**Designing a nanobody against the helical face of a TNase-like domain**

A surface that is greasy in the middle and charged at the edge asks two things of a binder at once. The site considered here, on a TNase-like domain-containing protein from Alphaproteobacteria, lies mainly on two helices and the loops beside them. Two phenylalanines and several alanines offer flat, oily ground with few features to grip. Around them stand several glutamates, an aspartate and a single arginine. A binder must cover the oily part without burying unpaired charge, and must answer the acids at the rim. All structures and binding effects described here are computed; nothing has been measured.

The target chain is: MAASVERVIDGDTVKMRARIWIDQELVISVRVAGIDAPELFRPKCAAEKARAREAKTFVENFLSSGEAVLRDVAYGKYAGRVVARIEAAGADLGEALVAEGLAVNGARGSWCAGA

The binder is a nanobody, a single antibody domain that reaches its target mostly through three loops, CDR1, CDR2 and CDR3. Numbering runs sequentially along each chain. The starting sequence is: QVQLQESGGGLVQAGGSLRLSCAASGSFLPLFIMGWYRQAPGKEREFVAGIRLSDRTNYADSVKGRFTISRDNAKNTVYLQMNSLKPEDTAVYYCAVATDYRAYGYYYRASAYDYWGQGTQVTVSS

The target's helices contribute Arg51, Glu54, Thr57, Phe58, Asn61 and Phe62, then Glu95, Ala96, Ala99 and Glu100; Ala88, Ala89, Ala91, Asp92 and Leu102 lie in the adjoining strand and loops. The modelling does not settle on a trustworthy placement for the starting nanobody, so no contacts can be assigned to its residues. It serves as the current lead against which the first variant is compared.

The variant p.Arg52Lys/p.Arg56Asn alters two CDR2 arginines whose partners are undefined in the starting model. One change keeps the positive charge in a different shape; the other replaces it with a neutral amide. The pair is predicted to weaken binding, and the starting design remains the lead. No reliable placement emerges for the variant either, so contacts cannot explain the result, though losing a positive charge at position 56 plausibly costs something near so acidic a surface.

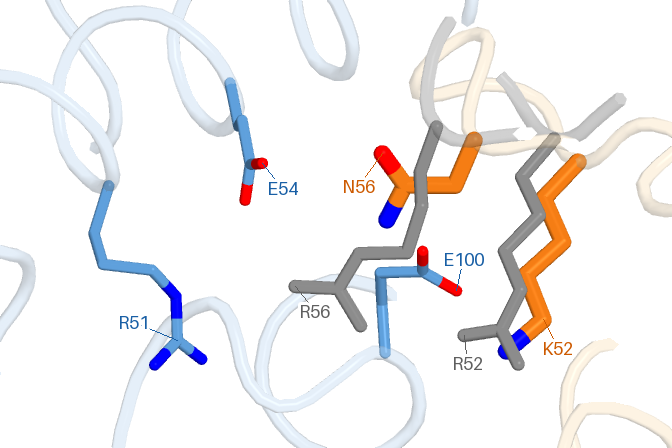
Close-up of p.Arg52Lys/p.Arg56Asn, with the old side chains in gray, the new ones in orange and target residues Arg51, Glu54 and Glu100 in blue. In every panel, a dashed line is a polar contact in that particular model; the text follows the consensus of the predictions, so the two can differ.

In p.Ser54Gln/p.Tyr104Glu, a small CDR2 serine becomes a longer amide, and a CDR3 tyrosine becomes an acid. Neither original residue has a defined contact. The modelled interface deteriorates, and the lead is unchanged. With the variant's placement also uncertain, the two effects cannot be separated; the new acid, facing a glutamate-rich target, is one possible liability.

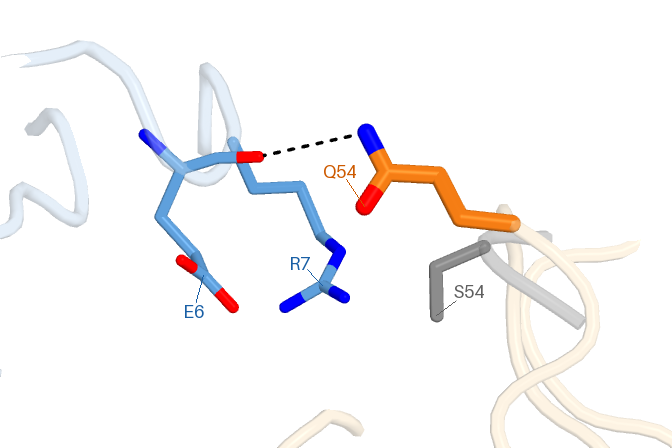
Close-up of p.Ser54Gln, with the old binder laid onto the new pose and target residues Glu6 and Arg7 drawn.

The variant p.Ser54Gly isolates position 54 in CDR2, stripping the serine to a bare backbone. What the serine touches is still unresolved. Binding is predicted to weaken, so the change is not kept. The model again gives no dependable contacts, but glycine lacks serine's polar group and makes a loop more flexible, either of which could contribute.

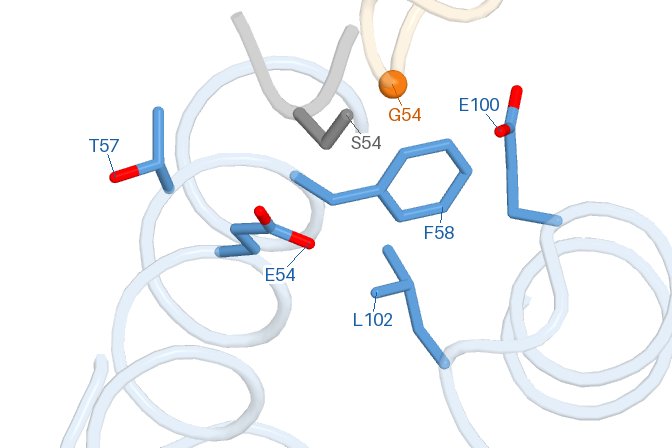
Close-up of p.Ser54Gly, with target residues Glu54, Thr57, Phe58, Glu100 and Leu102 drawn.

At position 56, also in CDR2, p.Arg56Val exchanges a long, positively charged side chain for a short, greasy one. The arginine's partners remain unknown at this stage. This variant, too, is predicted to weaken binding, and the starting design stays in place. The contacts are silent, yet the result fits the idea that a positive charge is useful here.

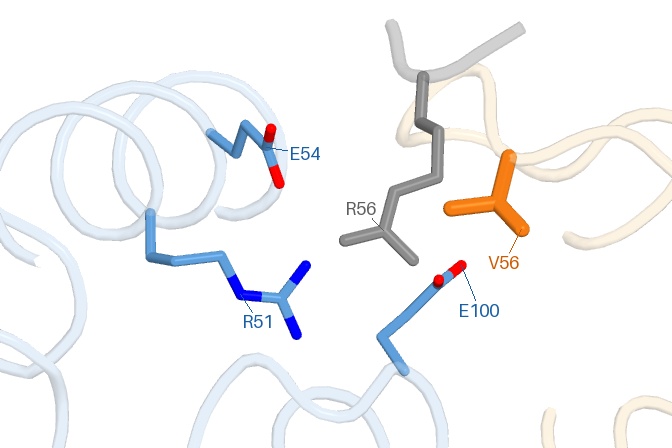
Close-up of p.Arg56Val, with target residues Arg51, Glu54 and Glu100 drawn.

The variant p.Tyr104Leu returns to the CDR3 tyrosine, this time replacing its polar-tipped aromatic ring with a smaller, wholly greasy side chain. The tyrosine has no assigned contact to lose. The modelled interface improves by a large margin, and p.Tyr104Leu becomes the current lead. A confident placement now appears, in which Leu104 rests against the target's Ala99 and Glu100. A compact greasy group probably suits the alanine surface better than the bulkier tyrosine does.

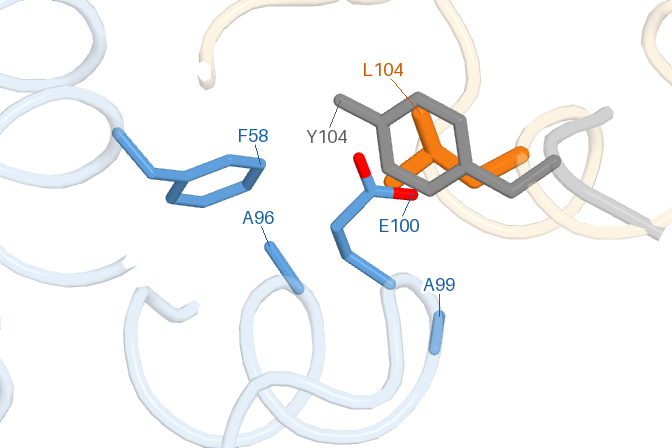
Close-up of p.Tyr104Leu, with target residues Phe58, Ala96, Ala99 and Glu100 drawn.

With contacts now visible, p.Ser54Asp can be judged more closely. In the lead, Ser54 sits against the target's Glu54 and Phe58 and hydrogen-bonds to Glu100; the change puts an acid in its place. Binding is predicted to weaken, and the lead stands. The nanobody shifts to a different pose, where Asp54 meets only Ala89. Repulsion between the new negative charge and the two nearby glutamates is a likely cause.

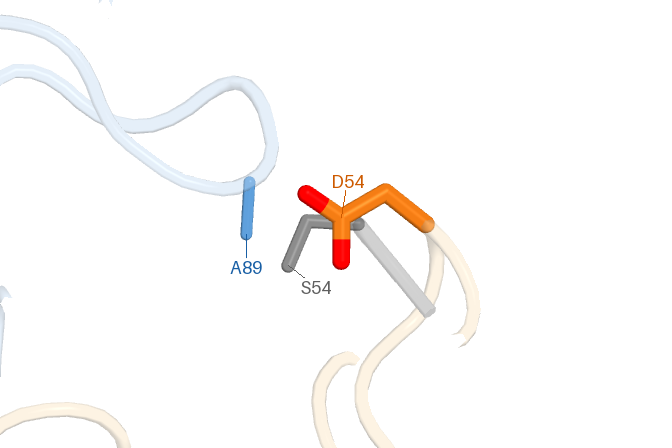
Close-up of p.Ser54Asp, with the old binder laid onto the new pose and target residue Ala89 drawn.

Next to it in CDR2, Leu53 lies against the target's Phe58, Asn61 and Phe62, while its backbone hydrogen-bonds to Asn61. The variant p.Leu53Lys swaps this greasy side chain for a charged one. The modelled interface deteriorates severely, and the change is dropped. No confident placement survives. Lysine's charge is probably poorly accommodated between two phenylalanines.

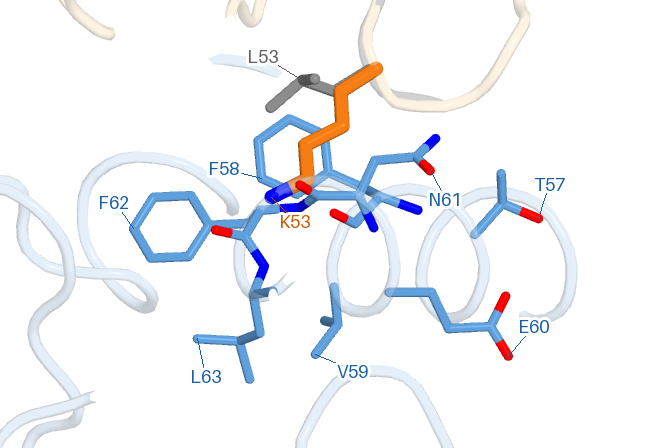
Close-up of p.Leu53Lys, with the variant laid onto the earlier design's pose and target residues Thr57, Phe58, Val59, Glu60, Asn61, Phe62 and Leu63 drawn.

The variant p.Leu29Gln/p.Phe32Val moves to CDR1. Leu29 only grazes the target's Ala89, whereas Phe32 lies across Phe58, Phe62 and Ala96. The first change introduces polarity; the second trims an aromatic ring to a small aliphatic group. Together they are predicted to weaken binding greatly, and the lead is retained. The pose is no longer reliable. Loss of the ring's broad greasy surface is the more obvious suspect, given how little Leu29 touches, but the pair does not prove it.

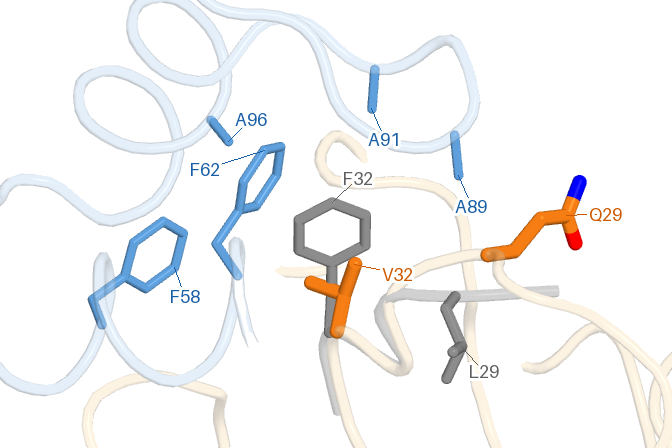
Close-up of p.Leu29Gln/p.Phe32Val, with target residues Phe58, Phe62, Ala89, Ala91 and Ala96 drawn.

In p.Arg56Trp/p.Tyr101Leu, the CDR2 arginine forms a salt bridge with the target's Glu54, although it also sits uncomfortably near the like-charged Arg51. The CDR3 tyrosine hydrogen-bonds to Glu95 and covers Glu95, Ala96 and Ala99. Tryptophan and leucine can reproduce neither the salt bridge nor the tyrosine's hydrogen bond. The modelled interface is much worse, and the lead does not move. The confident pose disappears, which is consistent with those polar links mattering, without showing which matters more.

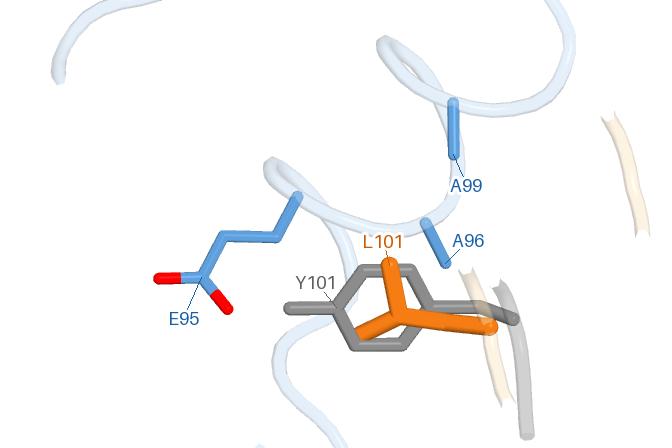
Close-up of p.Tyr101Leu, with the variant laid onto the earlier design's pose and target residues Glu95, Ala96 and Ala99 drawn.

The variant p.Ser54His/p.Gly105Trp enlarges two positions. Ser54 keeps its contacts with the target's Glu54, Phe58 and Glu100, while Gly105, in CDR3, has no lasting contact. A large drop in binding is predicted, and neither change is carried forward. No trustworthy contacts remain. Added bulk in both loops may prevent the same close approach, though the shares of histidine and tryptophan cannot be told apart.

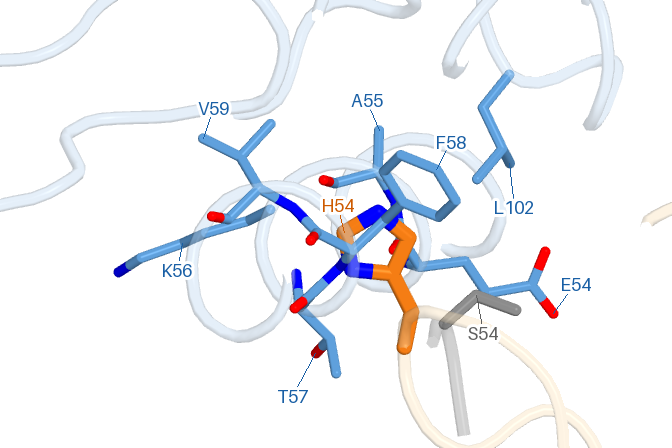
Close-up of p.Ser54His, with the variant laid onto the earlier design's pose and target residues Glu54, Ala55, Lys56, Thr57, Phe58, Val59 and Leu102 drawn.

The variant p.Asp55Ser/p.Tyr101Leu pairs a CDR2 change with the leucine already seen at position 101. Asp55 rests against the target's Thr57; Tyr101 holds Glu95 and the alanines beside it. Here again the modelled interface deteriorates sharply, leaving the lead as it was. The variant has no dependable pose. Leucine's inability to replace the tyrosine's hydrogen bond offers a sensible partial explanation, while the cost of losing Asp55 stays unknown.

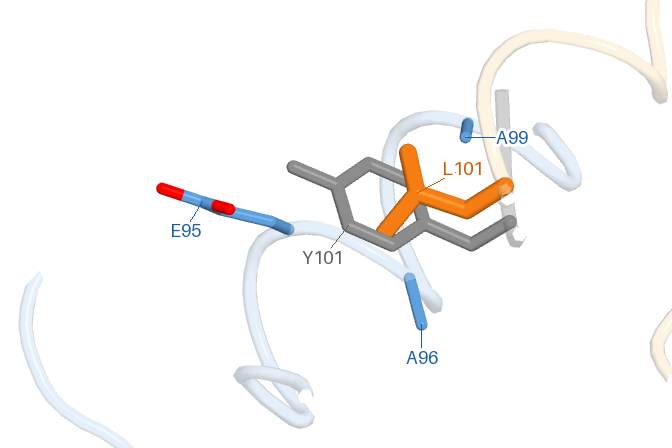
Close-up of p.Tyr101Leu from the variant p.Asp55Ser/p.Tyr101Leu, with target residues Glu95, Ala96 and Ala99 drawn.

In p.Arg52Phe/p.Tyr101Pro, the CDR2 arginine that lies along the target's Glu100 and forms a salt bridge with it becomes a neutral aromatic residue. At the same time, Tyr101 gives way to proline, which has neither ring nor hydroxyl to offer Glu95. Binding is predicted to weaken greatly, and both changes are set aside. The placement is lost, so individual contributions are hidden; leaving two target glutamates without their partners is a reasonable inference for the pair.

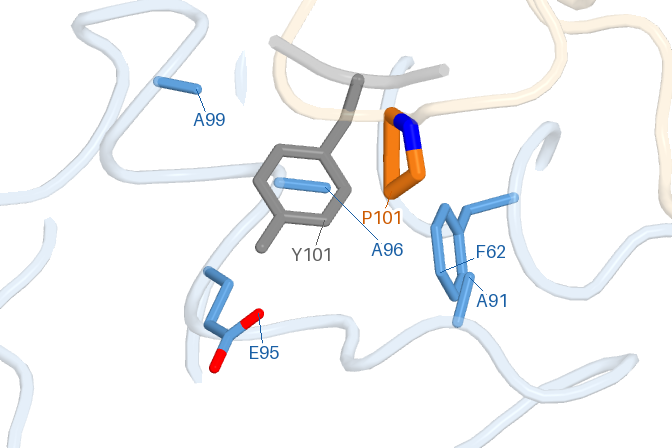
Close-up of p.Tyr101Pro, with target residues Phe62, Ala91, Glu95, Ala96 and Ala99 drawn.

The variant p.Leu53Pro tests CDR2 position 53 with a residue that is still greasy, but smaller and more rigid. The leucine it replaces covers Phe58, Asn61 and Phe62 on the target and hydrogen-bonds to Asn61 through its backbone. The modelled interface becomes far worse, and the lead persists. No confident contacts are left. Proline probably fills the space less well and constrains the loop, so greasiness alone appears insufficient.

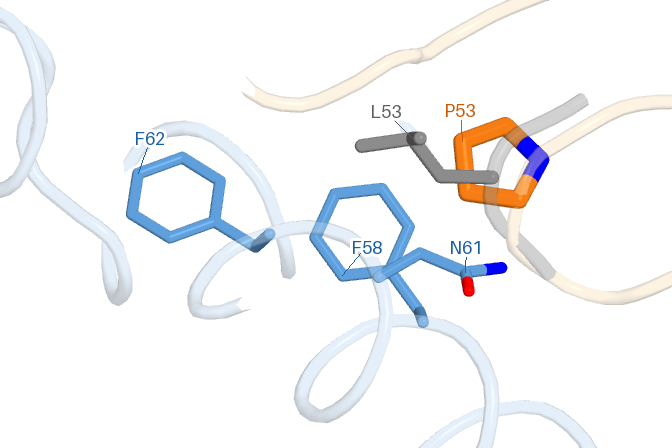
Close-up of p.Leu53Pro, with target residues Phe58, Asn61 and Phe62 drawn.

A gentler change, p.Leu29Ile, keeps the size and greasy character of a CDR1 residue that makes only marginal contact with the target's Ala89. Predicted binding is essentially unchanged, and the lead is kept. Ile29 brushes Ser64, Ala88 and Ala89, while Arg52 no longer lies along Glu100 and Ser54 no longer rests on Glu54. These small gains and losses may simply offset one another.

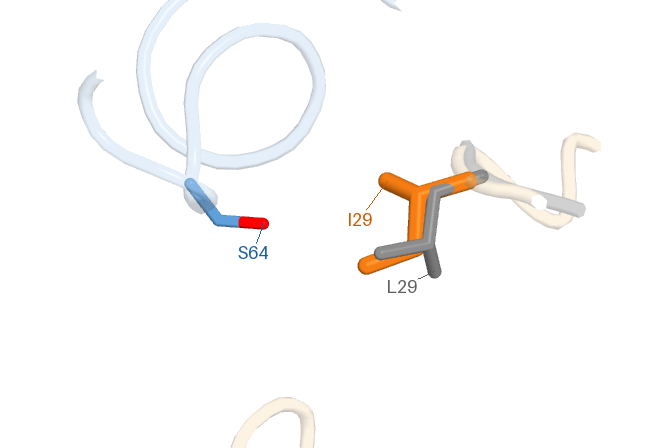
Close-up of p.Leu29Ile, with target residue Ser64 drawn.

One position along in CDR1, Pro30 lies against the target's Phe62. The variant p.Pro30Ile substitutes a larger, more flexible aliphatic side chain. It is predicted to strengthen binding by a large margin, and it joins p.Tyr104Leu in the current lead. Ile30 keeps its hold on Phe62 and extends to Ala88 and Ala89. The extra greasy coverage is the likely source of the gain.

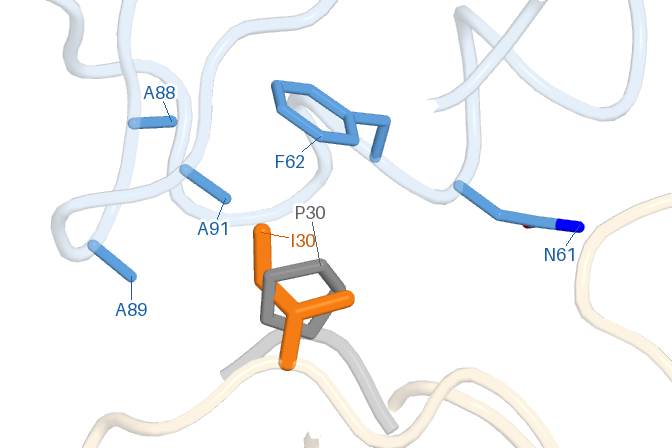
Close-up of p.Pro30Ile, with target residues Asn61, Phe62, Ala88, Ala89 and Ala91 drawn.

The variant p.Phe28Gly/p.Leu104Lys removes greasy side chains from CDR1 and CDR3. Phe28 merely skims the target's Ala89, but Leu104 now covers Phe58, Ala99 and Glu100. The modelled interface improves plainly, and the new lead carries both changes along with p.Pro30Ile. Gly28 still touches Ala89 lightly, while Lys104 has no lasting contact. Elsewhere, the binder's Arg102 gains a salt bridge with Glu95, and Ser54 loses its hydrogen bond to Glu100. The new salt bridge may account for part of the gain, but the contacts do not fully explain it, nor do they divide credit between the two changes.

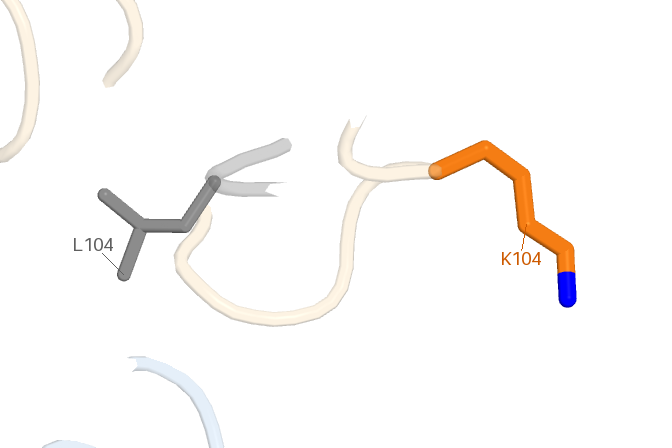
Close-up of p.Leu104Lys, with the old binder laid onto the new pose and no target residue close enough to be drawn.

Two prolines enter CDR3 in p.Tyr101Pro/p.Ala103Pro. Tyr101 covers the target's Ala91, Glu95 and Ala96 and hydrogen-bonds to Glu95; Ala103 has no steady contact. The variant is predicted to weaken binding, and the lead is not replaced. Pro101 touches only Ala96, Pro103 remains without a partner, and Arg102 loses its salt bridge with Glu95. Weaker engagement of Glu95 is the probable reason, whichever proline causes it.

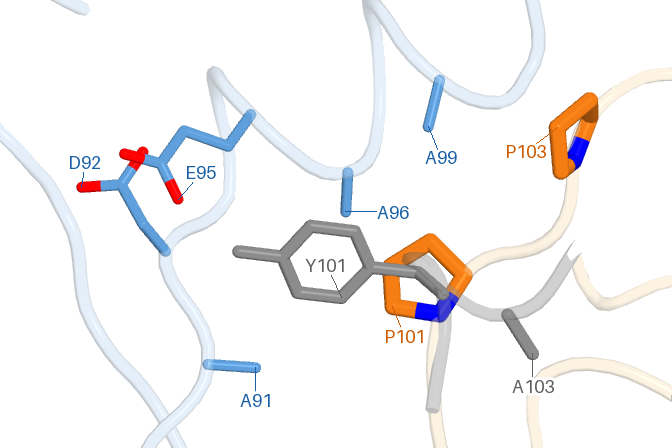
Close-up of p.Tyr101Pro/p.Ala103Pro, with target residues Ala91, Asp92, Glu95, Ala96 and Ala99 drawn.

The best design overall is therefore the one carrying p.Phe28Gly, p.Pro30Ile and, at position 104, lysine in place of the original tyrosine. Its predicted interface is confident and far better than that of the start. Its sequence is: QVQLQESGGGLVQAGGSLRLSCAASGSGLILFIMGWYRQAPGKEREFVAGIRLSDRTNYADSVKGRFTISRDNAKNTVYLQMNSLKPEDTAVYYCAVATDYRAKGYYYRASAYDYWGQGTQVTVSS

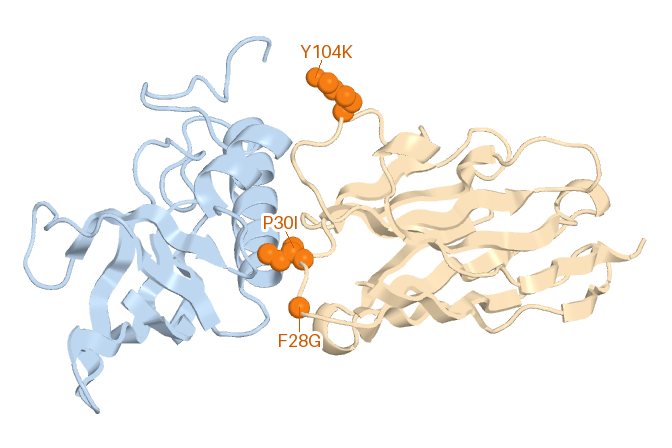
The whole final complex, with the target in pale blue, the binder in pale orange and the side chains that differ from the start as orange spheres.

Taken together, the predictions favor a binder with a greasy centre and a polar rim. At the centre, Leu53 covers the target's Phe58, Asn61 and Phe62, and position 53 has the clearest requirement: lysine and proline each fail alone, so it wants a greasy side chain of leucine's shape. Ile30 extends this coverage over Phe62, Ala88 and Ala89, and its benefit is isolated too. Phe32 supplies a broad aromatic surface against Phe58, Phe62 and Ala96, although its importance is inferred from a paired change. Position 29 tolerates leucine or isoleucine about equally.

Around the rim, the target's acids call for positive or hydrogen-bonding partners. Arg56 pairs with Glu54, Arg52 with Glu100, and Arg102 with Glu95. Valine alone at position 56 is unfavorable; the evidence at position 52 comes only from pairs, and Arg102 is never varied. Tyr101 both covers the alanines and hydrogen-bonds to Glu95. Leucine and proline are unfavorable there, but always alongside another change. Asn73, in the framework, adds an untested hydrogen bond to Asn61.

Position 54 is best left as serine: glycine and aspartate each do worse alone, and glutamine and histidine do worse in pairs. Position 104 is more permissive. Leucine is clearly better than tyrosine, and lysine is acceptable or better when glycine occupies position 28. What the predictions advise against is an acid at position 54, a charge at position 53, and the loss of the arginines or the tyrosine that answer the target's glutamates, with the last point held more cautiously where changes came together.